Engineer: A tyrosine, the only aromatic residue in a largely helical site, marks the surface this antibody Fv faces on a bacterial amino acid-binding ACT domain-containing protein.

The target sequence is: MKNLAIKLDNKPGALAEMGEVLGNAGVSLEGGGVFVHNNIGVANFLVEDAEKGKKALESYGVEVFAVNEVLIQKLNQEVPGQLGKICRLMEKNNINIITQYSDHDNQLILVVDDYEKGKIVSENWSRGIY

The starting Fv, numbered sequentially along each chain, is: VH: QVQLVQSGAEVKKPGASVKVSCKASGYSSTIYVINWVRQAPRQGLEWMGMITFSGGTTRYAQKFKDRVTMTRDTSTSTVYMELSSLRSEDTAVYYCARQDFDGNPYPLDYWGQGTLVTVSS VL: DIVMTQTPLSLSVTPGQPASISCRSSESSQDEDGEDFLYWYLHKPGQPPQLLIYLASNRASGVPDRFSGSGSGTDFTLKISRVEAEDVGVYYCMQKYGYLVTFGGGTKVEIK

Structure prediction before any mutation:
């Protein structure tokens, strides 16, 4: 599982076209979202075969910003403030969070600047060691 | 069966514009790209750009970006290439060619018959 | 900018003899799986170009087995094991780099 960061035109049909290209290439979207910023659609999606997705999109004419490693962990859905807690742990370890969303299994997905340090924090979170 | 049918030959004067059409038939999918490729007399094949049929997204070769516009009409399954500020060196046969994105590994697998554009004073 | 260089510019071949065409790209299209987005086309006068070889080495549907492609990275070769009269035309290599399409300069093949 990795993150695809994709540039979309801010126009009707852009997201549909992206999804059709990925679907025809056999790349399933497992979570993510799209936000418009400065008249650009900034899309981030969790995928299993990110390089296949990138090749299909670029060959079609859709720009890919990056393929990123992800941290995957669960938050306790019955306790408020869990997002704030894990994000504070990242800050205490001098880790910047670049992208955050949820997958289809209610898992928290993070793209961070320091994947190796972030991986340790994520593993400790999952073990309750924090 | 897949077919790409282009509009007929055109004669233009320098400074004019030309708009060539390319009509697709025999397709069940809208997930394809139409590329435009030209060949001037005694010259090789030259890529001009592409348009996605579904979304109308265009990408132009740097040489043509200031003079070419590609559009599509989804209701008629037709793509258009317009080249402006014509010069004598724009005399060429213009081809549309498709790439299908439904698992087909073939870029530019189907080509139109070509449209001769002659630019002369 | 990607430059595709073909050699030779022309070939005059006795029927039944082999032909070999080289293509060099200034930038590799190879992905991390080692796949090259390099293609060969035949353009006969009065007809649109037709695809012969896709992904460097695979024959397109209906292409005779006397055509073969080889090479990787930036250096590629098209071979015709036994040239026939119907093989006359101009051969082009083409590379896809994302959406970008770049053709080589072409190699004219004639029967002597």
């Amino acid at each position: 599982m990795k993150n695809l960061a994709i540039k979309l035109d801010n126009k009707p049909g852009a997201l549909a076209e992206m999804g059709e290209v990925l679907g025809n290439a056999g790349v399933s979207l497992e979570g993510g979202g799209v936000f418009v910023h400065n008249n650009i659609g900034v899309a981030n999606f969790l995928v299993e075969d990110a390089e296949k997705g990138k090749k299909a999109l670029e060959s079609y004419g859709v720009e890919v910003f990056a393929v990123n490693e992800v941290l995957i962990q669960k938050l306790n859905q019955e306790v408020p403030g869990q997002l704030g807690k894990i994000c504070r742990l990242m800050e205490k370890n001098n880790i910047n969070i670049i992208t955050q969303y949820s997958d289809h299994d209610n898992q928290l997905i993070l793209v961070v600047d320091d994947y190796e340090k972030g991986k340790i924090v994520s593993e400790n979170w999952s073990r309750g060691i924090y | 069966q897949v077919q790409l049918v282009q509009s007929g030959a055109e004669v233009k004067k320098p400074g004019a514009s030309v708009k060539v059409s390319c009509k697709a038939s025999g397709y069940s999918s809208t997930i394809y790209v139409i590329n435009w490729v030209r060949q001037a007399p005694r010259q090789g094949l030259e890529w001009m750009g592409m348009i996605t049929f579904s979304g109308g997204t265009t990408r132009y070769a740097q040489k043509f970006k200031d003079r070419v516009t590609m559009t599509r009409d989804t209701s008629t399954s037709t793509v258009y290439m317009e080249l402006s500020s014509l010069r004598s060196e724009d005399t060429a046969v213009y081809y549309c060619a498709r790439q299908d994105f439904d698992g087909n590994p073939y870029p530019l697998d189907y080509w139109g018959q070509g449209t001769l554009v002659t630019v002369s004073s | 900018d990607i430059v595709m260089t073909q050699t030779p510019l022309s070939l005059s071949v006795t029927p039944g003899q082999p032909a070999s065409i080289s293509c060099r790209s200034s930038e590799s299209s190879q992905d991390e799986d080692g796949e090259d987005f390099l293609y060969w086309y035949l353009h006969k006068p009065g007809q649109p170009p037709q695809l012969l070889i896709y992904l460097a080495s695979n024959r397109a549907s209906g292409v005779p087995d006397r055509f073969s492609g080889s090479g990787s990275g930036t250096d590629f070769t098209l071979k015709i094991s036994r040239v026939e009269a119907e093989d006359v035309g101009v051969y082009y290599c083409m590379q896809k780099y994302g959406y970008l399409v770049t053709f080589g300069g072409g190699t004219k093949v004639e029967i002597k």

Analyst: That tyrosine is target Tyr60, and heavy Val33, Thr52 and Phe101 gather against it. All structures and binding effects here are model predictions, so experiments might show something different. Each step is compared with the reference, the best design so far.

Engineer: The first change is heavy S54G, in CDR-H2, where the serine hydrogen-bonds to target Glu20. What happens?

Analyst: It underperforms in silico. Glycine loses that bond and only grazes target Glu17 and Tyr60. The missing side chain, or a looser loop, may be the cost.

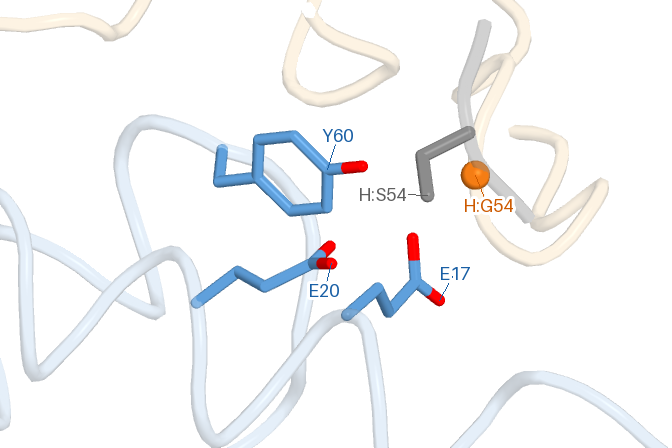
Heavy S54G with target Glu17, Glu20 and Tyr60, in a scheme that makes old side chains gray, new ones orange and target residues blue. Dashes in these pictures mark polar contacts in a single prediction; the text follows the consensus of the predictions, so the two can differ.

Engineer: In CDR-L3, light Tyr99 lies against target Gly61 and shares a backbone-to-backbone hydrogen bond with target Glu58. How does Y99Q fare?

Analyst: It is predicted to be severely damaging. No reliable pose emerges, so the new contacts are unknown. Glutamine could make the same backbone bond, which suggests that the ring matters, perhaps as a flat cover for the glycine.

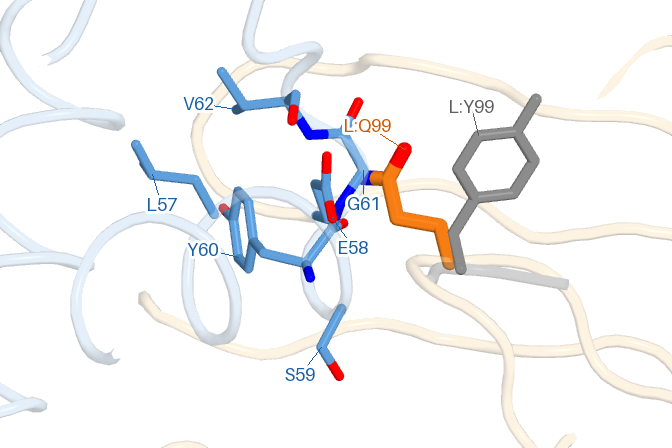
Light Y99Q, overlaid on the reference pose, beside target Leu57 through Val62.

Engineer: Heavy Val33, in CDR-H1, rests on target Tyr60. What about V33T?

Analyst: The change is predicted to be tolerated, without a gain, so valine stays. Threonine also rests on Tyr60, probably because it has nearly the same branched shape.

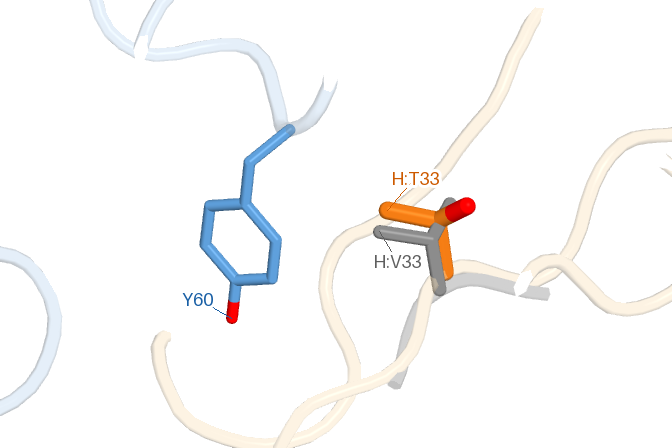
Heavy V33T next to target Tyr60.

Engineer: Heavy Gly103, in CDR-H3, only brushes target Asn24. What does G103T do?

Analyst: It is computed to be unfavorable. Threonine finds no lasting contact, and the backbone of target Ser59 gains a hydrogen bond from heavy Gln99 while losing one from light Lys96. A branched residue may disturb a loop shape that glycine allows.

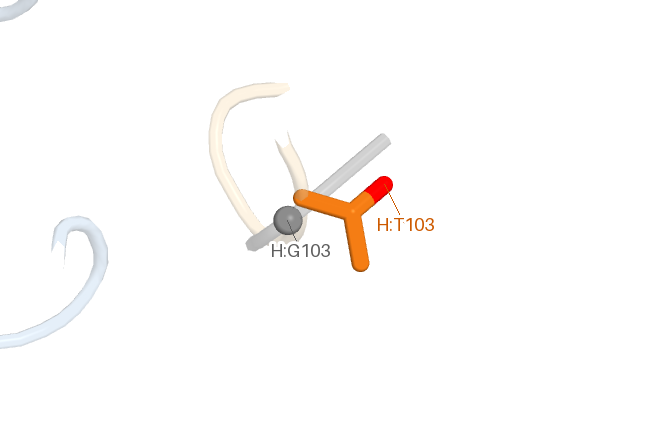
Heavy G103T, with no target residue near enough to draw.

Engineer: Its neighbor, heavy Asn104, has no stable contact with the target. And N104E?

Analyst: That variant underperforms in silico. Glutamate makes no stable contact either, although heavy Ile31 now reaches target Asn24. The contacts do not explain this result.

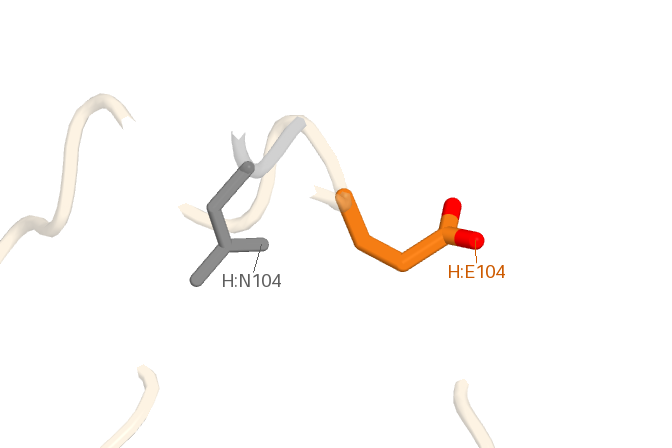
Heavy N104E, with the target too distant to appear.

Engineer: Also in CDR-H3, heavy Gln99 hydrogen-bonds to target Ser59. How does Q99R compare?

Analyst: It is computed to be strongly unfavorable. Arginine bonds to the Ser59 backbone, and heavy Phe101 trades its packing on target Ser59 for target Val21. Heavy Thr52 gains packing against target Glu17, and the heavy Gly56 backbone bonds to target Lys11. The longer, charged side chain may force a rearrangement that these additions cannot repay.

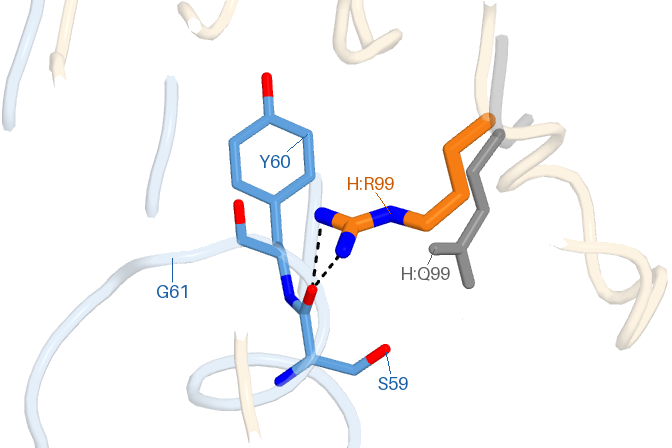
Heavy Q99R with target Ser59, Tyr60 and Gly61.

Engineer: Back in CDR-H2, heavy Gly55 uses its backbone to hydrogen-bond with target Lys11 and Glu17. What comes of G55Q?

Analyst: It outperforms the starting design in silico and becomes the reference. Glutamine keeps those backbone bonds and settles against target Lys11, Gly13 and Glu17, while heavy Ile31 gains contact with target Tyr60. Heavy Thr52 and Ser54 lose their hydrogen bonds to target Glu17 and Glu20, respectively. Filling the space where the target's loop meets its helix plausibly outweighs those losses.

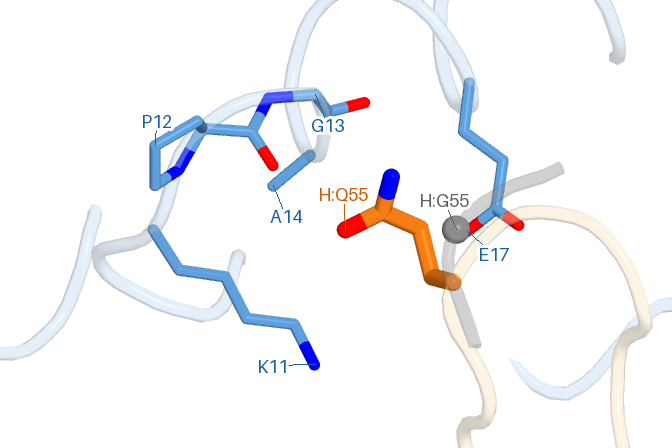
Heavy G55Q with target Lys11, Pro12, Gly13, Ala14 and Glu17.

Engineer: In this reference, nearby heavy Thr57 just skims target Asp9 and Gly61. What does T57S give?

Analyst: It is computed to be neutral, and threonine is kept. Serine skims target Asp9 and Lys11, so the threonine's methyl group seems to contribute little.

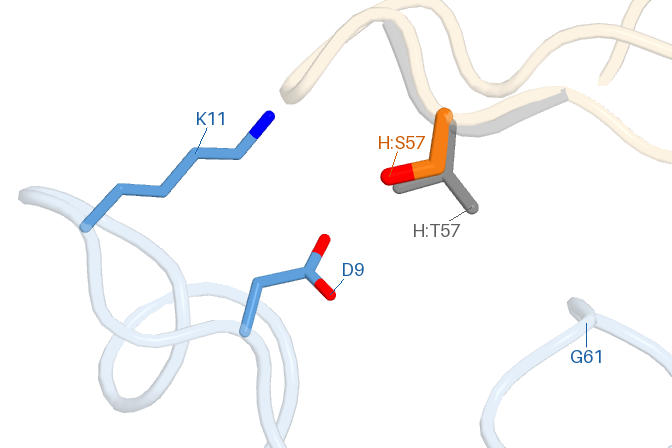
Heavy T57S near target Asp9, Lys11 and Gly61.

Engineer: Heavy Ile31, in CDR-H1, leans on target Glu20 and Tyr60. What is the prediction for I31N?

Analyst: It underperforms in silico by a wide margin. Asparagine touches and hydrogen-bonds to Glu20 but leaves Tyr60, and light Lys96 loses its bonds to target Ser59. Nonpolar contact with the ring appears to be worth more than the added polar bond.

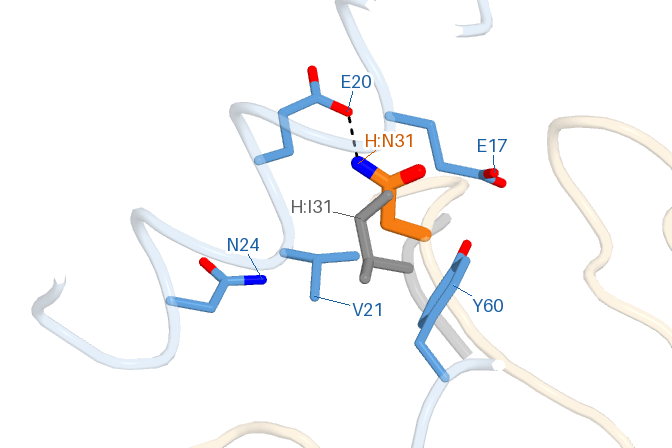
Heavy I31N with target Glu17, Glu20, Val21, Asn24 and Tyr60.

Engineer: Light Lys96 itself, in CDR-L3, sits against target Ser59 and hydrogen-bonds to its side chain and backbone. What about K96N?

Analyst: This step is predicted to be highly damaging, and the pose is too uncertain to read contacts from. Asparagine is shorter and uncharged, so it probably cannot reach Ser59 as lysine does.

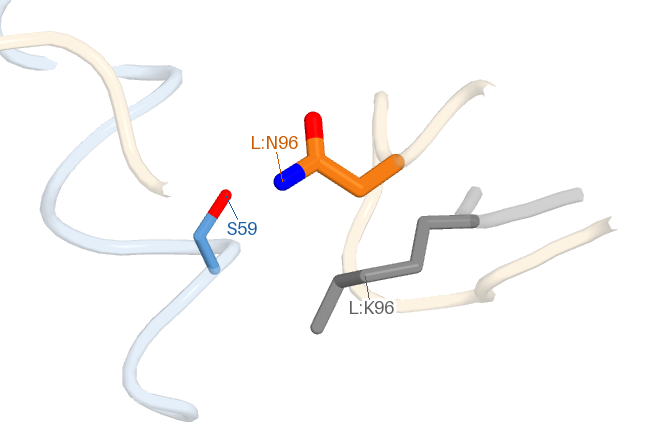
Light K96N beside target Ser59.

Engineer: Heavy Asp102, in CDR-H3, makes glancing contact with target Asn24. How does D102N do?

Analyst: It is predicted to be advantageous, and the reference now carries it along with heavy G55Q. The new asparagine hydrogen-bonds to Asn24, although light Lys96 packs less closely against target Ser59. An amide can donate as well as accept hydrogen bonds and is easier to bury than a carboxylate, which may suit this neutral partner.

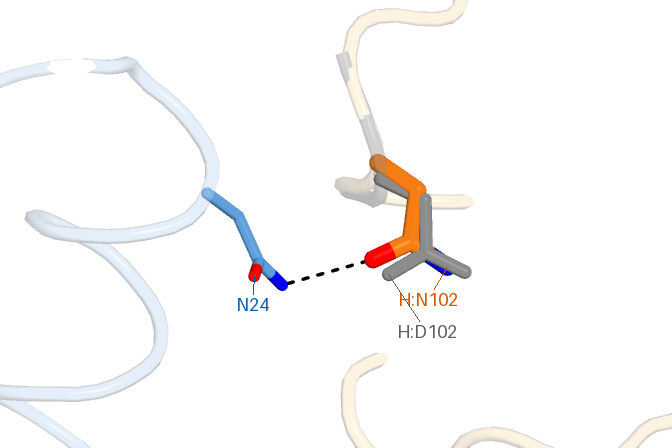
Heavy D102N next to target Asn24.

Engineer: Heavy Ser54 now lies against target Glu17. What happens with S54L?

Analyst: The change is computed to be unfavorable. Leucine scarcely meets target Glu17 and Glu20. Light Lys96 regains its packing on target Ser59, but heavy Gln55 loses its packing on target Lys11 and a hydrogen bond to the target Gly13 backbone. Together with the glycine result, this suggests that a small polar side chain best positions the loop.

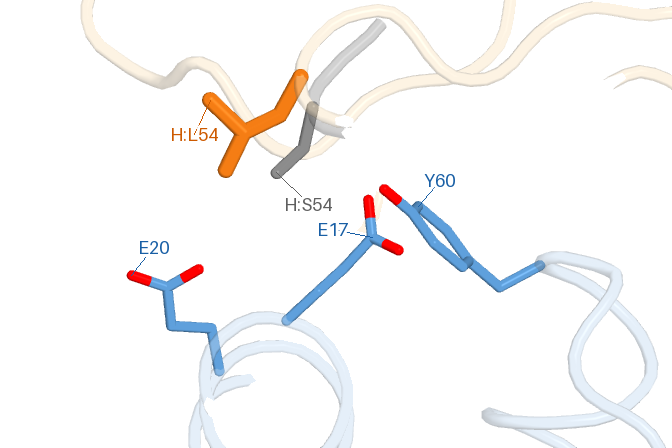
Heavy S54L with target Glu17, Glu20 and Tyr60.

Engineer: In CDR-L1, light Phe37 presses on target Lys55. And F37W?

Analyst: Tryptophan is predicted to be tolerated, leaving the reference unchanged. It keeps the Lys55 contact and extends to target Ser59. There seems to be room for a larger ring, but no reward for it.

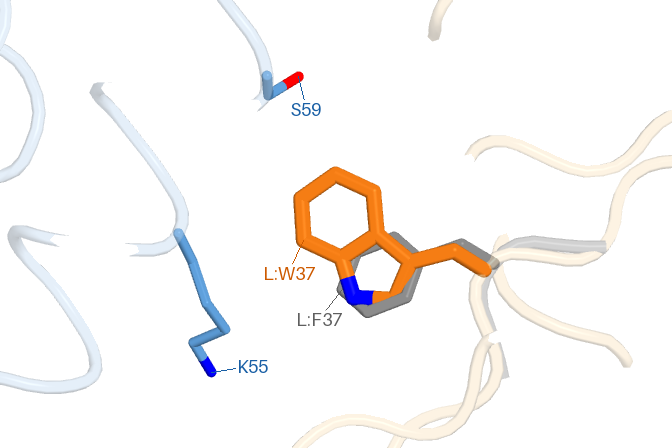
Light F37W near target Lys55 and Ser59.

Engineer: Heavy Val33 still rests on target Tyr60. How does V33Y turn out?

Analyst: It is computed to be very unfavorable. The new tyrosine touches Tyr60 and bonds to its backbone, and heavy Ile31 reaches target Val21. However, heavy Gln55 loses its backbone bonds to target Lys11 and Glu17 and its contact with target Ala14. Since threonine is tolerated here, the likely trouble is bulk that displaces CDR-H2 from the target.

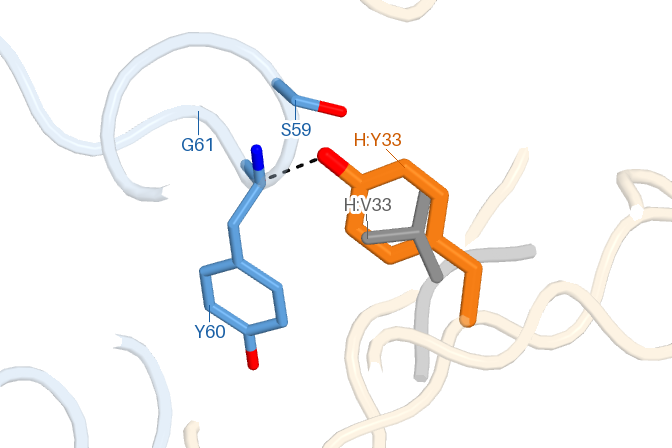
Heavy V33Y with target Ser59, Tyr60 and Gly61.

Engineer: Heavy Gln55 lies along target Lys11, Gly13, Ala14 and Glu17. Its backbone bonds to Lys11 and Glu17, and it also bonds to the Gly13 backbone. What does Q55Y do?

Analyst: It underperforms in silico. Tyrosine contacts target Gly13, Ala16 and Glu17 and bonds to target Glu20, but glutamine's hydrogen bonds are gone. Heavy Thr52 and Thr57 bond to Glu17 as heavy Ser54 leaves it. Farther away, heavy Phe101 loses its backbone bond to target Asn24, and light Phe37 comes off target Lys55. The rigid ring may shift the whole fit where flexible glutamine tucks in.

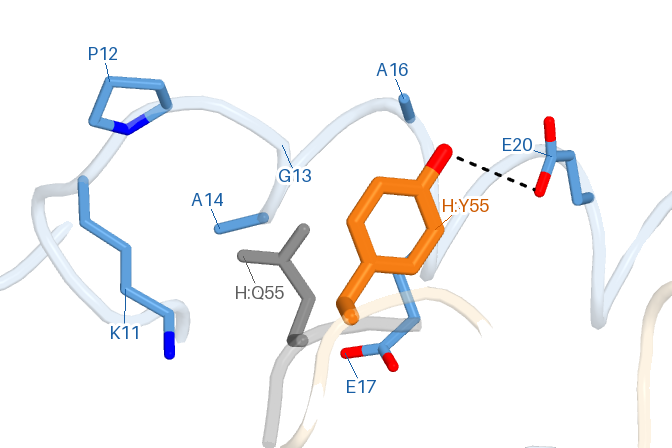
Heavy Q55Y with target residues including Lys11, Gly13, Ala16, Glu17 and Glu20.

Engineer: Which design is best overall?

Analyst: The one carrying heavy G55Q and heavy D102N. It outperforms the start in silico, and its interface is predicted with moderate confidence.

Its sequence is: VH: QVQLVQSGAEVKKPGASVKVSCKASGYSSTIYVINWVRQAPRQGLEWMGMITFSQGTTRYAQKFKDRVTMTRDTSTSTVYMELSSLRSEDTAVYYCARQDFNGNPYPLDYWGQGTLVTVSS VL: DIVMTQTPLSLSVTPGQPASISCRSSESSQDEDGEDFLYWYLHKPGQPPQLLIYLASNRASGVPDRFSGSGSGTDFTLKISRVEAEDVGVYYCMQKYGYLVTFGGGTKVEIK

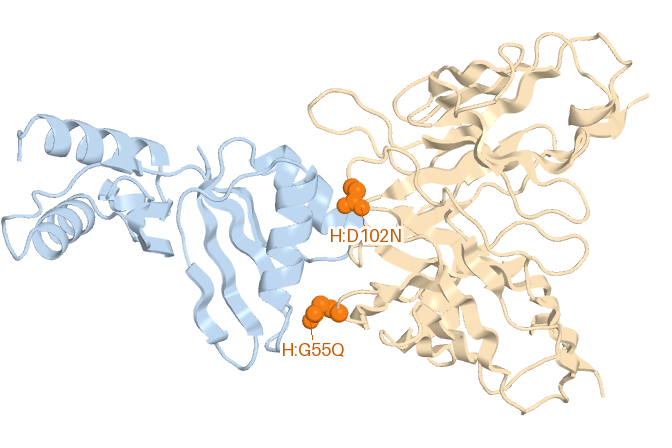
The whole final complex, with the target pale blue, the binder pale orange, and the side chains from heavy G55Q and D102N as orange spheres.

Engineer: So what does this target want from a binder?

Analyst: The predictions favor a close fit around target Ser59, Tyr60 and Gly61. On the heavy chain, that means nonpolar Ile31 and a small branched residue at position 33, joining Thr52 and Phe101 against Tyr60, with Gln99 bonding to Ser59. On the light chain, it means long Lys96 reaching Ser59 and aromatic Tyr99 covering Gly61, while either phenylalanine or tryptophan at position 37 serves against target Lys55.

Around that core, they favor neutral amides: heavy Gln55 along target Lys11 to Glu17, supported by small heavy Ser54, and heavy Asn102 facing target Asn24. They disfavor large rings at heavy 33 and 55, arginine at heavy 99 and asparagine at heavy 31, even though each forms a hydrogen bond of its own. They also favor keeping heavy Gly103 and Asn104 over the replacements tried, despite how little either touches the target. A new contact is best weighed against what it displaces elsewhere in the interface.